A phenylalanine sitting in a loop is the landmark of this site on the PpiC domain of a probable parvulin-type peptidyl-prolyl cis-trans isomerase from Bordetella pertussis. An 84-residue minibinder gathers side chains from two helices around that ring. All structures and binding changes here are computed predictions, not bench measurements.

Target sequence: KMEYKVRHILVEDEKTANDLLAQVKSNKNKFDDLAKKNSKDPGSAERGGDLGWAPATNYVQPFAEAVTKLKKGQLVDKPVQTQFGWHVIQVDD

Starting binder: DEFDEVLEENFEEEDREEIREAFEKAREEALEKYRKGDEKGFRKVYWKSQAEIFKKLEEKYGEDGEDGFIKLLRVMQKRLEKAL

Structure prediction before any mutation:
């Protein structure tokens, strides 16, 4: 069973998610600080968006689908919408 | 079930029922908004209540509470997805 090391930033609206994604694309080192400042996901926000190691099946379907398509170190091309808001997702490993 | 497994793996026995009740209450309060067609209210209530649960678990368990909370939150989100 394949596990992924995932981080994300969760925000309420698409415009904010697109802005954050653009900033991360320009400098991936910003992900950590941007998650801490902007993410609505309480536990992971304080850890720079880090969700730890888990199989994709631990996540809701749109998020899980995005994770399985990403390669090691890869950031999503577009924010992912779930019932909980908009996610900027990166697979670290 | 998956929620109970994560709860047993990460938190002390004397706390488990209170934690379960907190997550179920948060879920029901959020669903009440959703059933009325208030999707923004659903997310607002949900994230507010989850932040409150997180704070309590972090205060009692520290970093291990953060890890456990993240796992429980993911399981509960899957339950909500099925209900929505």
């Amino acid at each position: 069973k394949m596990e992924y090391k995932v981080r994300h930033i969760l925000v309420e609206d698409e415009k904010t998610a697109n802005d954050l994604l653009a900033q991360v694309k320009s400098n991936k080192n910003k992900f950590d600080d941007l998650a801490k400042k902007n993410s609505k996901d309480p536990g992971s926000a304080e850890r720079g968006g880090d969700l730890g190691w888990a199989p994709a099946t631990n996540y809701v379907q749109p998020f899980a689908e995005a994770v399985t398509k990403l390669k090691k170190g890869q950031l999503v091309d577009k924010p992912v919408q779930t019932q909980f808001g908009w996610h900027v997702i990166q697979v670290d490993d | 079930d998956e929620f109970d497994e994560v709860l047993e793996e990460n938190f002390e026995e004397e706390d488990r029922e209170e934690i379960r009740e907190a997550f179920e209450k948060a879920r029901e309060e959020a669903l009440e908004k959703y059933r009325k067609g208030d999707e923004k209210g659903f997310r607002k209530v949900y994230w507010k209540s989850q932040a409150e649960i997180f704070k309590k678990l972090e205060e009692k368990y520290g970093e291990d509470g953060e890890d456990g909370f993240i796992k429980l939150l993911r399981v509960m989100q899957k339950r909500l997805e099925k209900a929505l």

The ring is target Phe84. Binder helix 3 meets it with Phe42, Arg43, Tyr46 and Trp47, and helix 4 with Gln77 and Leu80. Both helices also lie against the target loop containing Pro42 and Gly43, while helix 4 reaches target residues Thr57 to Gln61. Each step is built on the best design so far and compared with it.

## Step 1: R43N/W47I

Adding R43N/W47I to the binder should make binding much weaker. Both original helix 3 residues touch target Phe84, and Trp47 also hydrogen-bonds to its backbone and reaches target Leu10 and Lys40 to Pro42. The shorter replacements probably cannot span that surface, though the variant has no reliable pose to inspect. The starting design stays.

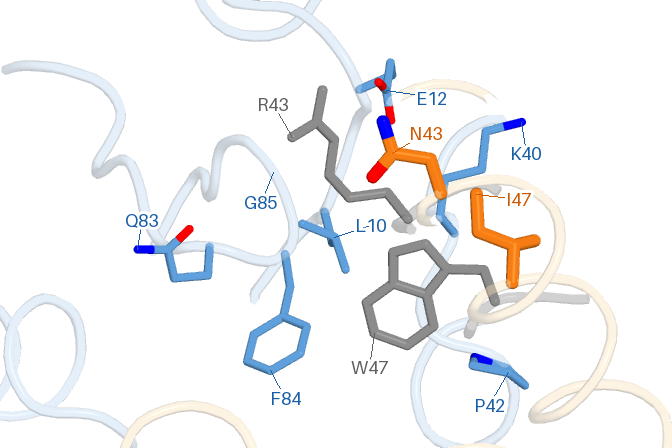
W47I and R43N overlaid on the earlier pose near target Leu10, Lys40 and Phe84, with old side chains gray, new ones orange and target residues blue. Only one of the repeated predictions is pictured each time, with dashes for its possible hydrogen bonds; a bond that most other predictions lack is treated as absent in the text.

## Step 2: W47R/Q77N

For W47R/Q77N, the model expects binding to rise sharply. Binder Arg47 keeps the hydrogen bond to the target Phe84 backbone and the contact with Lys40, trading the tryptophan's other packing for a salt bridge to target Glu12. On helix 4, Asn77 touches Phe84 as the glutamine did, while binder Arg74 leaves target Asp41 for Asn58 and the Leu51 backbone.

The new charge pair is a plausible cause, but neither substitution is tested alone. Both carry forward.

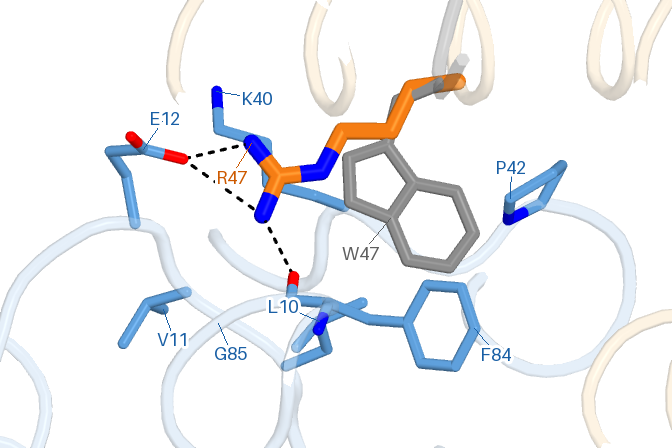
W47R beside target Glu12, Lys40 and Phe84.

## Step 3: F42Y/F54L

The short version for F42Y/F54L: likely much worse binding. On helix 3, Phe42 rests against target Phe84, and Phe54 covers target Pro42, Gly43 and Glu46. The variant cannot be placed with confidence and is dropped. An added hydroxyl may fit poorly at the first site, or leucine may cover the second less well than a flat ring.

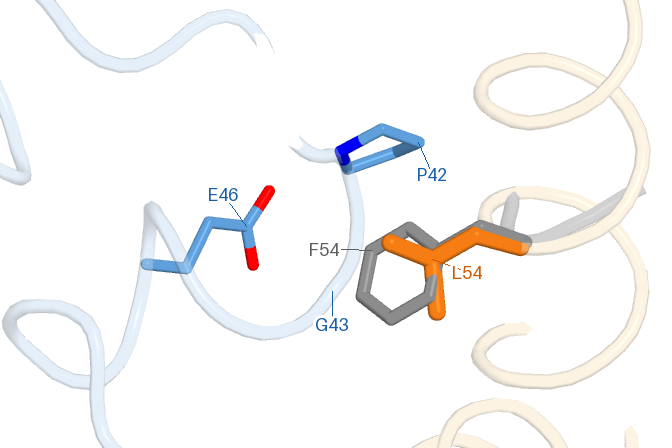
F54L overlaid on the earlier pose, with target Pro42, Gly43 and Glu46.

## Step 4: Y46N/R47S

The Y46N/R47S variant looks, in the model, like a far worse binder than the best design so far. It removes a helix 3 ring that lies against target Phe84, along with the arginine that pairs with target Glu12. Small polar side chains probably reach neither partner. No convincing complex emerges, and neither substitution is kept.

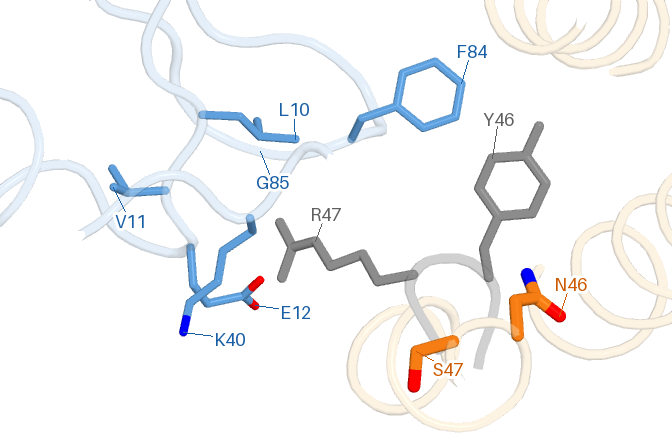
R47S and Y46N on the earlier pose, near target Glu12 and Phe84.

## Step 5: R43F/D67G

Following R43F/D67G, the binder–target complex shows severely impaired predicted binding. Both original residues form salt bridges: binder Arg43 with target Glu12, and binder Asp67 with the target's own Arg47. Neither replacement is charged, and glycine may also loosen helix 4. The docking becomes uncertain, and the pair is left behind.

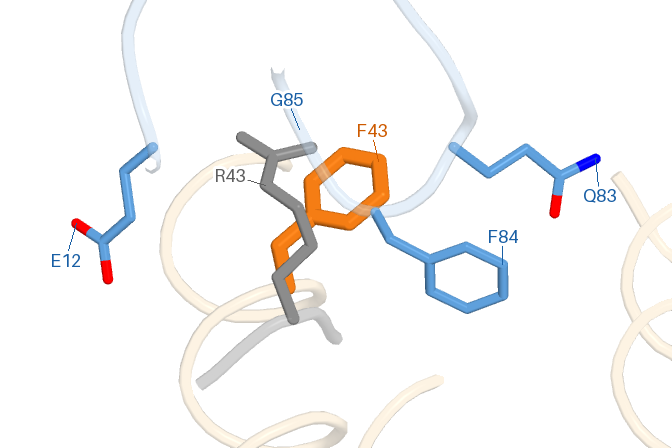
R43F beside target Glu12, Gln83 and Phe84.

## Step 6: E58R/K78W

Adding E58R/K78W should weaken binding considerably. Binder Glu58, on helix 3, sits near target Glu46, so reversing its charge looks helpful on paper. However, Lys78 on helix 4 hydrogen-bonds to the target Thr57 backbone and lies along Asn58 and Tyr59, where a rigid indole may not fit. Without a dependable pose, the blame stays unassigned. Both are discarded.

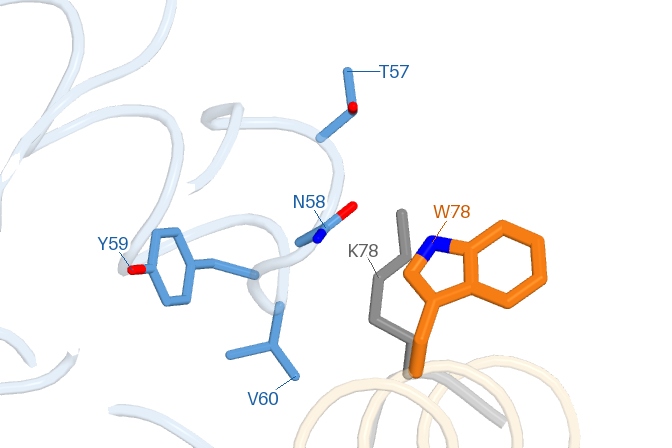
K78W beside target Thr57, Asn58 and Tyr59.

## Step 7: R43H/R47N

For R43H/R47N, the model expects binding to fall steeply. Both binder arginines pair with target Glu12, and their replacements are shorter and largely neutral. Leaving that carboxylate without its partners could explain why the binder finds no settled position. The arginines stay.

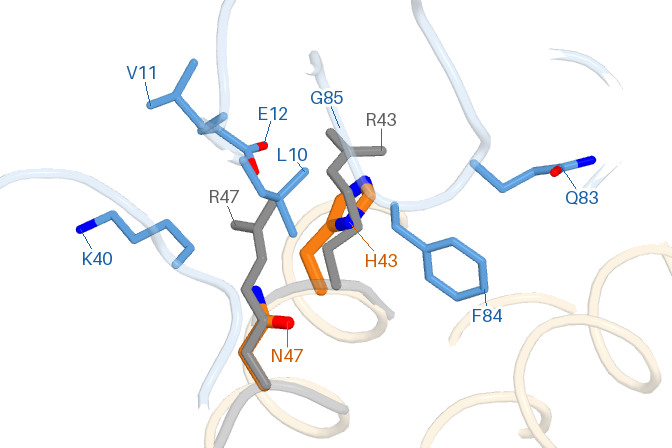
R47N and R43H on the earlier pose, around target Glu12 and Phe84.

## Step 8: E2D/R47K

The short version for E2D/R47K: likely far weaker binding. Both substitutions look conservative, yet the model loses confidence in the complex. Glu2 on binder helix 1 only grazes target Asn58, so suspicion falls on position 47. Lysine keeps the charge but lacks arginine's forked guanidinium, which may be what engages target Glu12 and the Phe84 backbone together. Neither is retained.

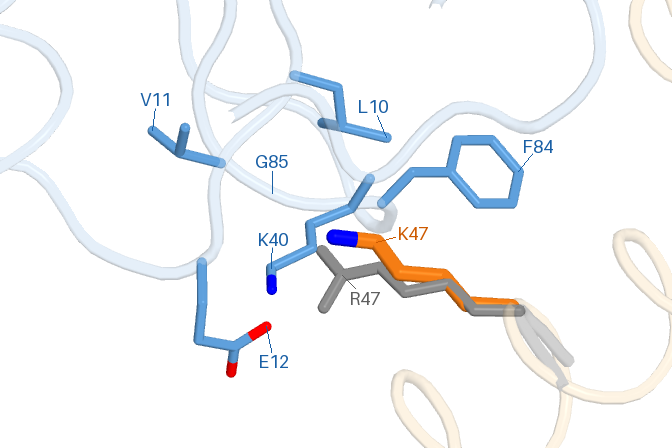
R47K on the earlier pose, near target Glu12, Lys40 and Phe84.

## Step 9: F54R/E63F

The F54R/E63F variant is predicted to be a much poorer binder than the best design so far. Glu63 on helix 4 has no consistent target contact, whereas binder Phe54 covers target Pro42 and Gly43. Putting a flexible, charged group on that patch seems the likelier problem, though there is no trustworthy pose to check. The variant is set aside.

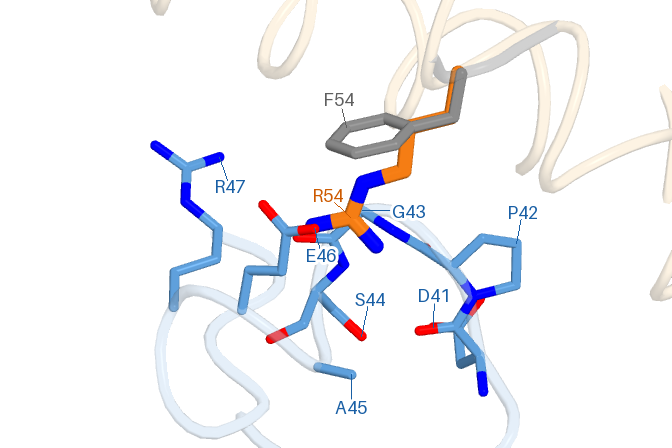
F54R on the earlier pose, with target residues Asp41 through Arg47.

## Step 10: R74W/K78R

Following R74W/K78R, the modelled complex shows improved binding. On helix 4, Arg74 hydrogen-bonds to target Tyr59 and the Leu51 backbone. Trp74 gives up those bonds and nestles against target Leu51, Tyr59, Val60 and Phe63, a hydrophobic group that plausibly suits a large ring. Binder Arg78 still lies along target Asn58 and Tyr59, with its backbone hydrogen bond going to Asn58 instead of Thr57. The two share the credit and carry forward.

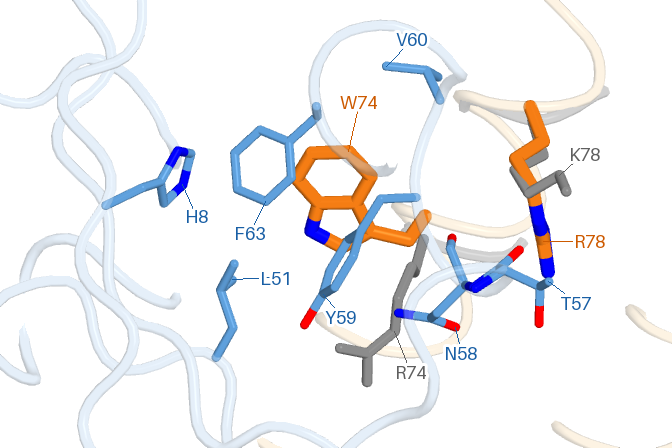
R74W and K78R among target Leu51, Asn58, Tyr59, Val60 and Phe63.

## Step 11: A51F/W74S

Adding A51F/W74S should make binding far weaker. Serine is too small to replace binder Trp74 on the hydrophobic patch, while phenylalanine may crowd the spot where Ala51 on helix 3 meets target Pro42. Either could account for the lack of a well-defined complex, and both are dropped.

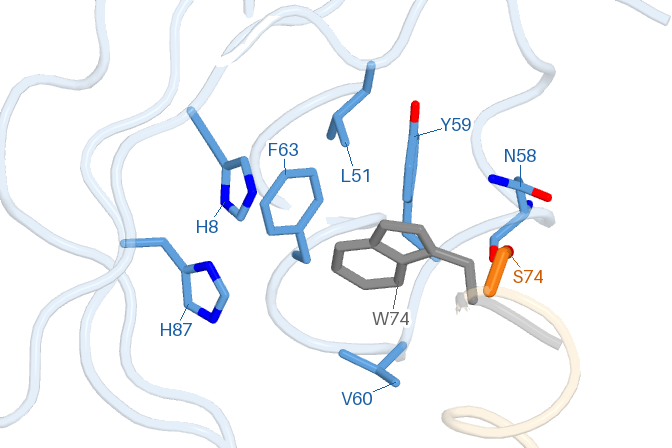
W74S on the earlier pose, facing target Leu51, Tyr59, Val60 and Phe63.

## Step 12: R47Q/L84Y

For R47Q/L84Y, the model expects binding to fall. Binder Gln47 still touches target Lys40 but loses the Glu12 salt bridge and the Phe84 backbone hydrogen bond. Binder Arg43 loses its bridge to Glu12 as well. At the binder's C-terminus, Tyr84 touches target Gln83 just as leucine did, and binder Phe42 gains a contact there. The lost polar network is the likelier explanation. The pair is not kept.

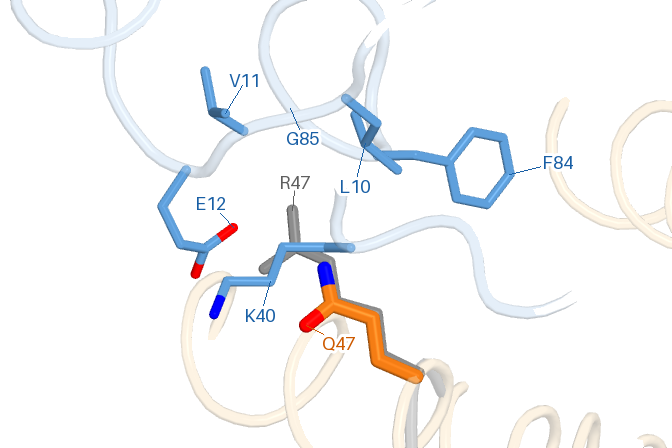
R47Q beside target Glu12, Lys40 and Phe84.

## Step 13: F54Y/R78I

The short version for F54Y/R78I: likely worse binding. Binder Tyr54 stays on target Gly43 and Glu46 but loses Pro42. Binder Ile78 adds contact with target Val60, but its side chain cannot hydrogen-bond to the Asn58 backbone. These losses seem to outweigh both the extra packing and the separation of binder Glu58 from like-charged target Glu46. Phe54 and Arg78 stay.

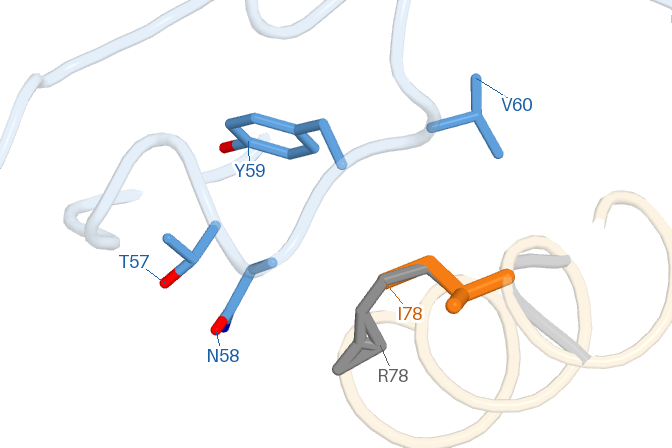
R78I beside target Asn58, Tyr59 and Val60.

## Step 14: D1S/Q50M

The D1S/Q50M variant looks, by prediction, like a better binder than the best design so far. The binder's first residue makes no lasting target contact in either form, and position 50 on helix 3 only brushes target Pro42 before and after. The contacts do not explain this gain. Both substitutions carry forward.

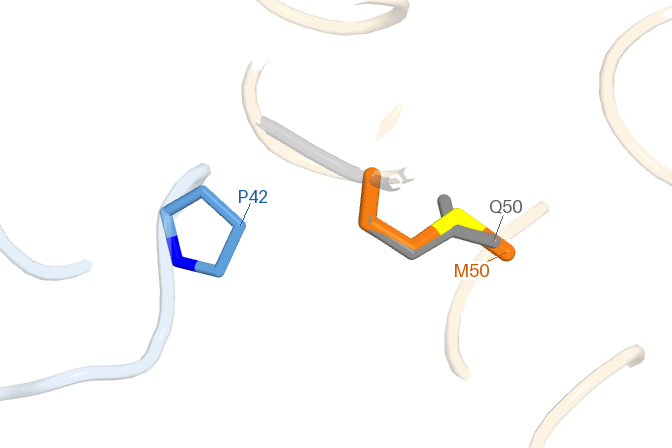
Q50M near target Pro42.

## Step 15: F42N/F54M

Following F42N/F54M, the complex shows greatly impaired computed binding. Helix 3 gives up one ring against target Phe84 and another against target Pro42 and Gly43. Polar asparagine and flexible methionine may be poor stand-ins for those flat faces, though the pose is too uncertain to say which matters more. Both phenylalanines remain.

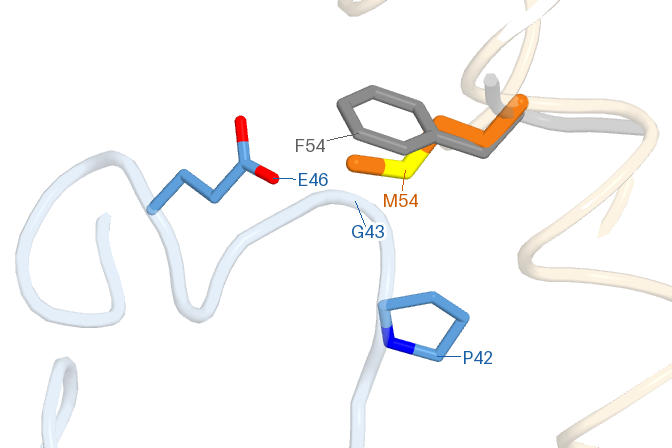
F54M on the earlier pose, with target Pro42, Gly43 and Glu46.

## Step 16: R43E/A51L

Adding R43E/A51L should weaken binding drastically. Glutamate at binder position 43 probably turns the attraction to target Glu12 into repulsion, and leucine adds bulk where binder Ala51 already meets target Pro42. The model offers no firm placement, and the variant is discarded.

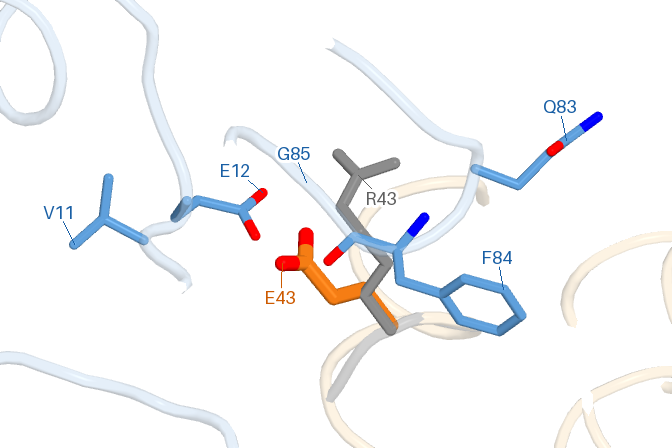
R43E on the earlier pose, near target Glu12 and Phe84.

## Step 17: R47K/L80K

For R47K/L80K, the model expects binding to drop sharply. Lysine again replaces the binder arginine that links target Glu12 and the Phe84 backbone, while L80K puts a charge where helix 4 meets the Phe84 ring. Both could hurt, and no credible pose is available to tell them apart. Neither carries forward.

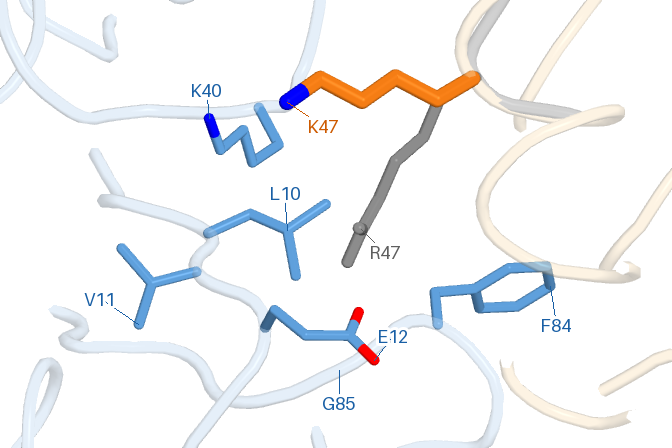
R47K on the earlier pose, beside target Glu12, Lys40 and Phe84.

## The best design and what the target wants

The best design overall carries D1S/W47R/Q50M/R74W/Q77N/K78R. Its interface is modelled with confidence, and it is predicted to bind far better than the start.

Final binder: SEFDEVLEENFEEEDREEIREAFEKAREEALEKYRKGDEKGFRKVYRKSMAEIFKKLEEKYGEDGEDGFIKLLWVMNRRLEKAL

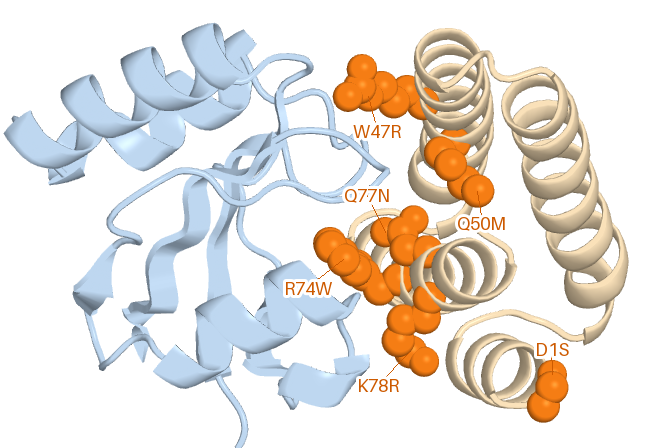
The whole final complex, with the target pale blue, the binder pale orange and side chains that differ from the start as orange spheres.

Because the substitutions come in pairs, preferences at single positions are inferences. Around target Phe84, the predictions favor an aromatic and aliphatic rim of binder Phe42, Tyr46 and Leu80, with Asn77 alongside. Next to it, they favor arginines at binder positions 43 and 47, both paired with target Glu12, the latter also bonding to the Phe84 backbone.

Over target Pro42 and Gly43, the favored arrangement is a small Ala51 and a flat, nonpolar Phe54 on the binder. Along helix 4, it is Trp74 on the hydrophobic patch around target Tyr59 and Phe63, a long hydrogen-bond donor at 78, and the acidic Glu66 and Asp67 facing target Arg47.

The predictions argue against replacing either helix 3 arginine, even with lysine at 47, and against trading away the binder's rings at 42, 46, 54 or 74. Bulk at 51, glycine at 67, hydrophobic side chains at 78 and a charge at 80 also appear only in variants expected to bind worse.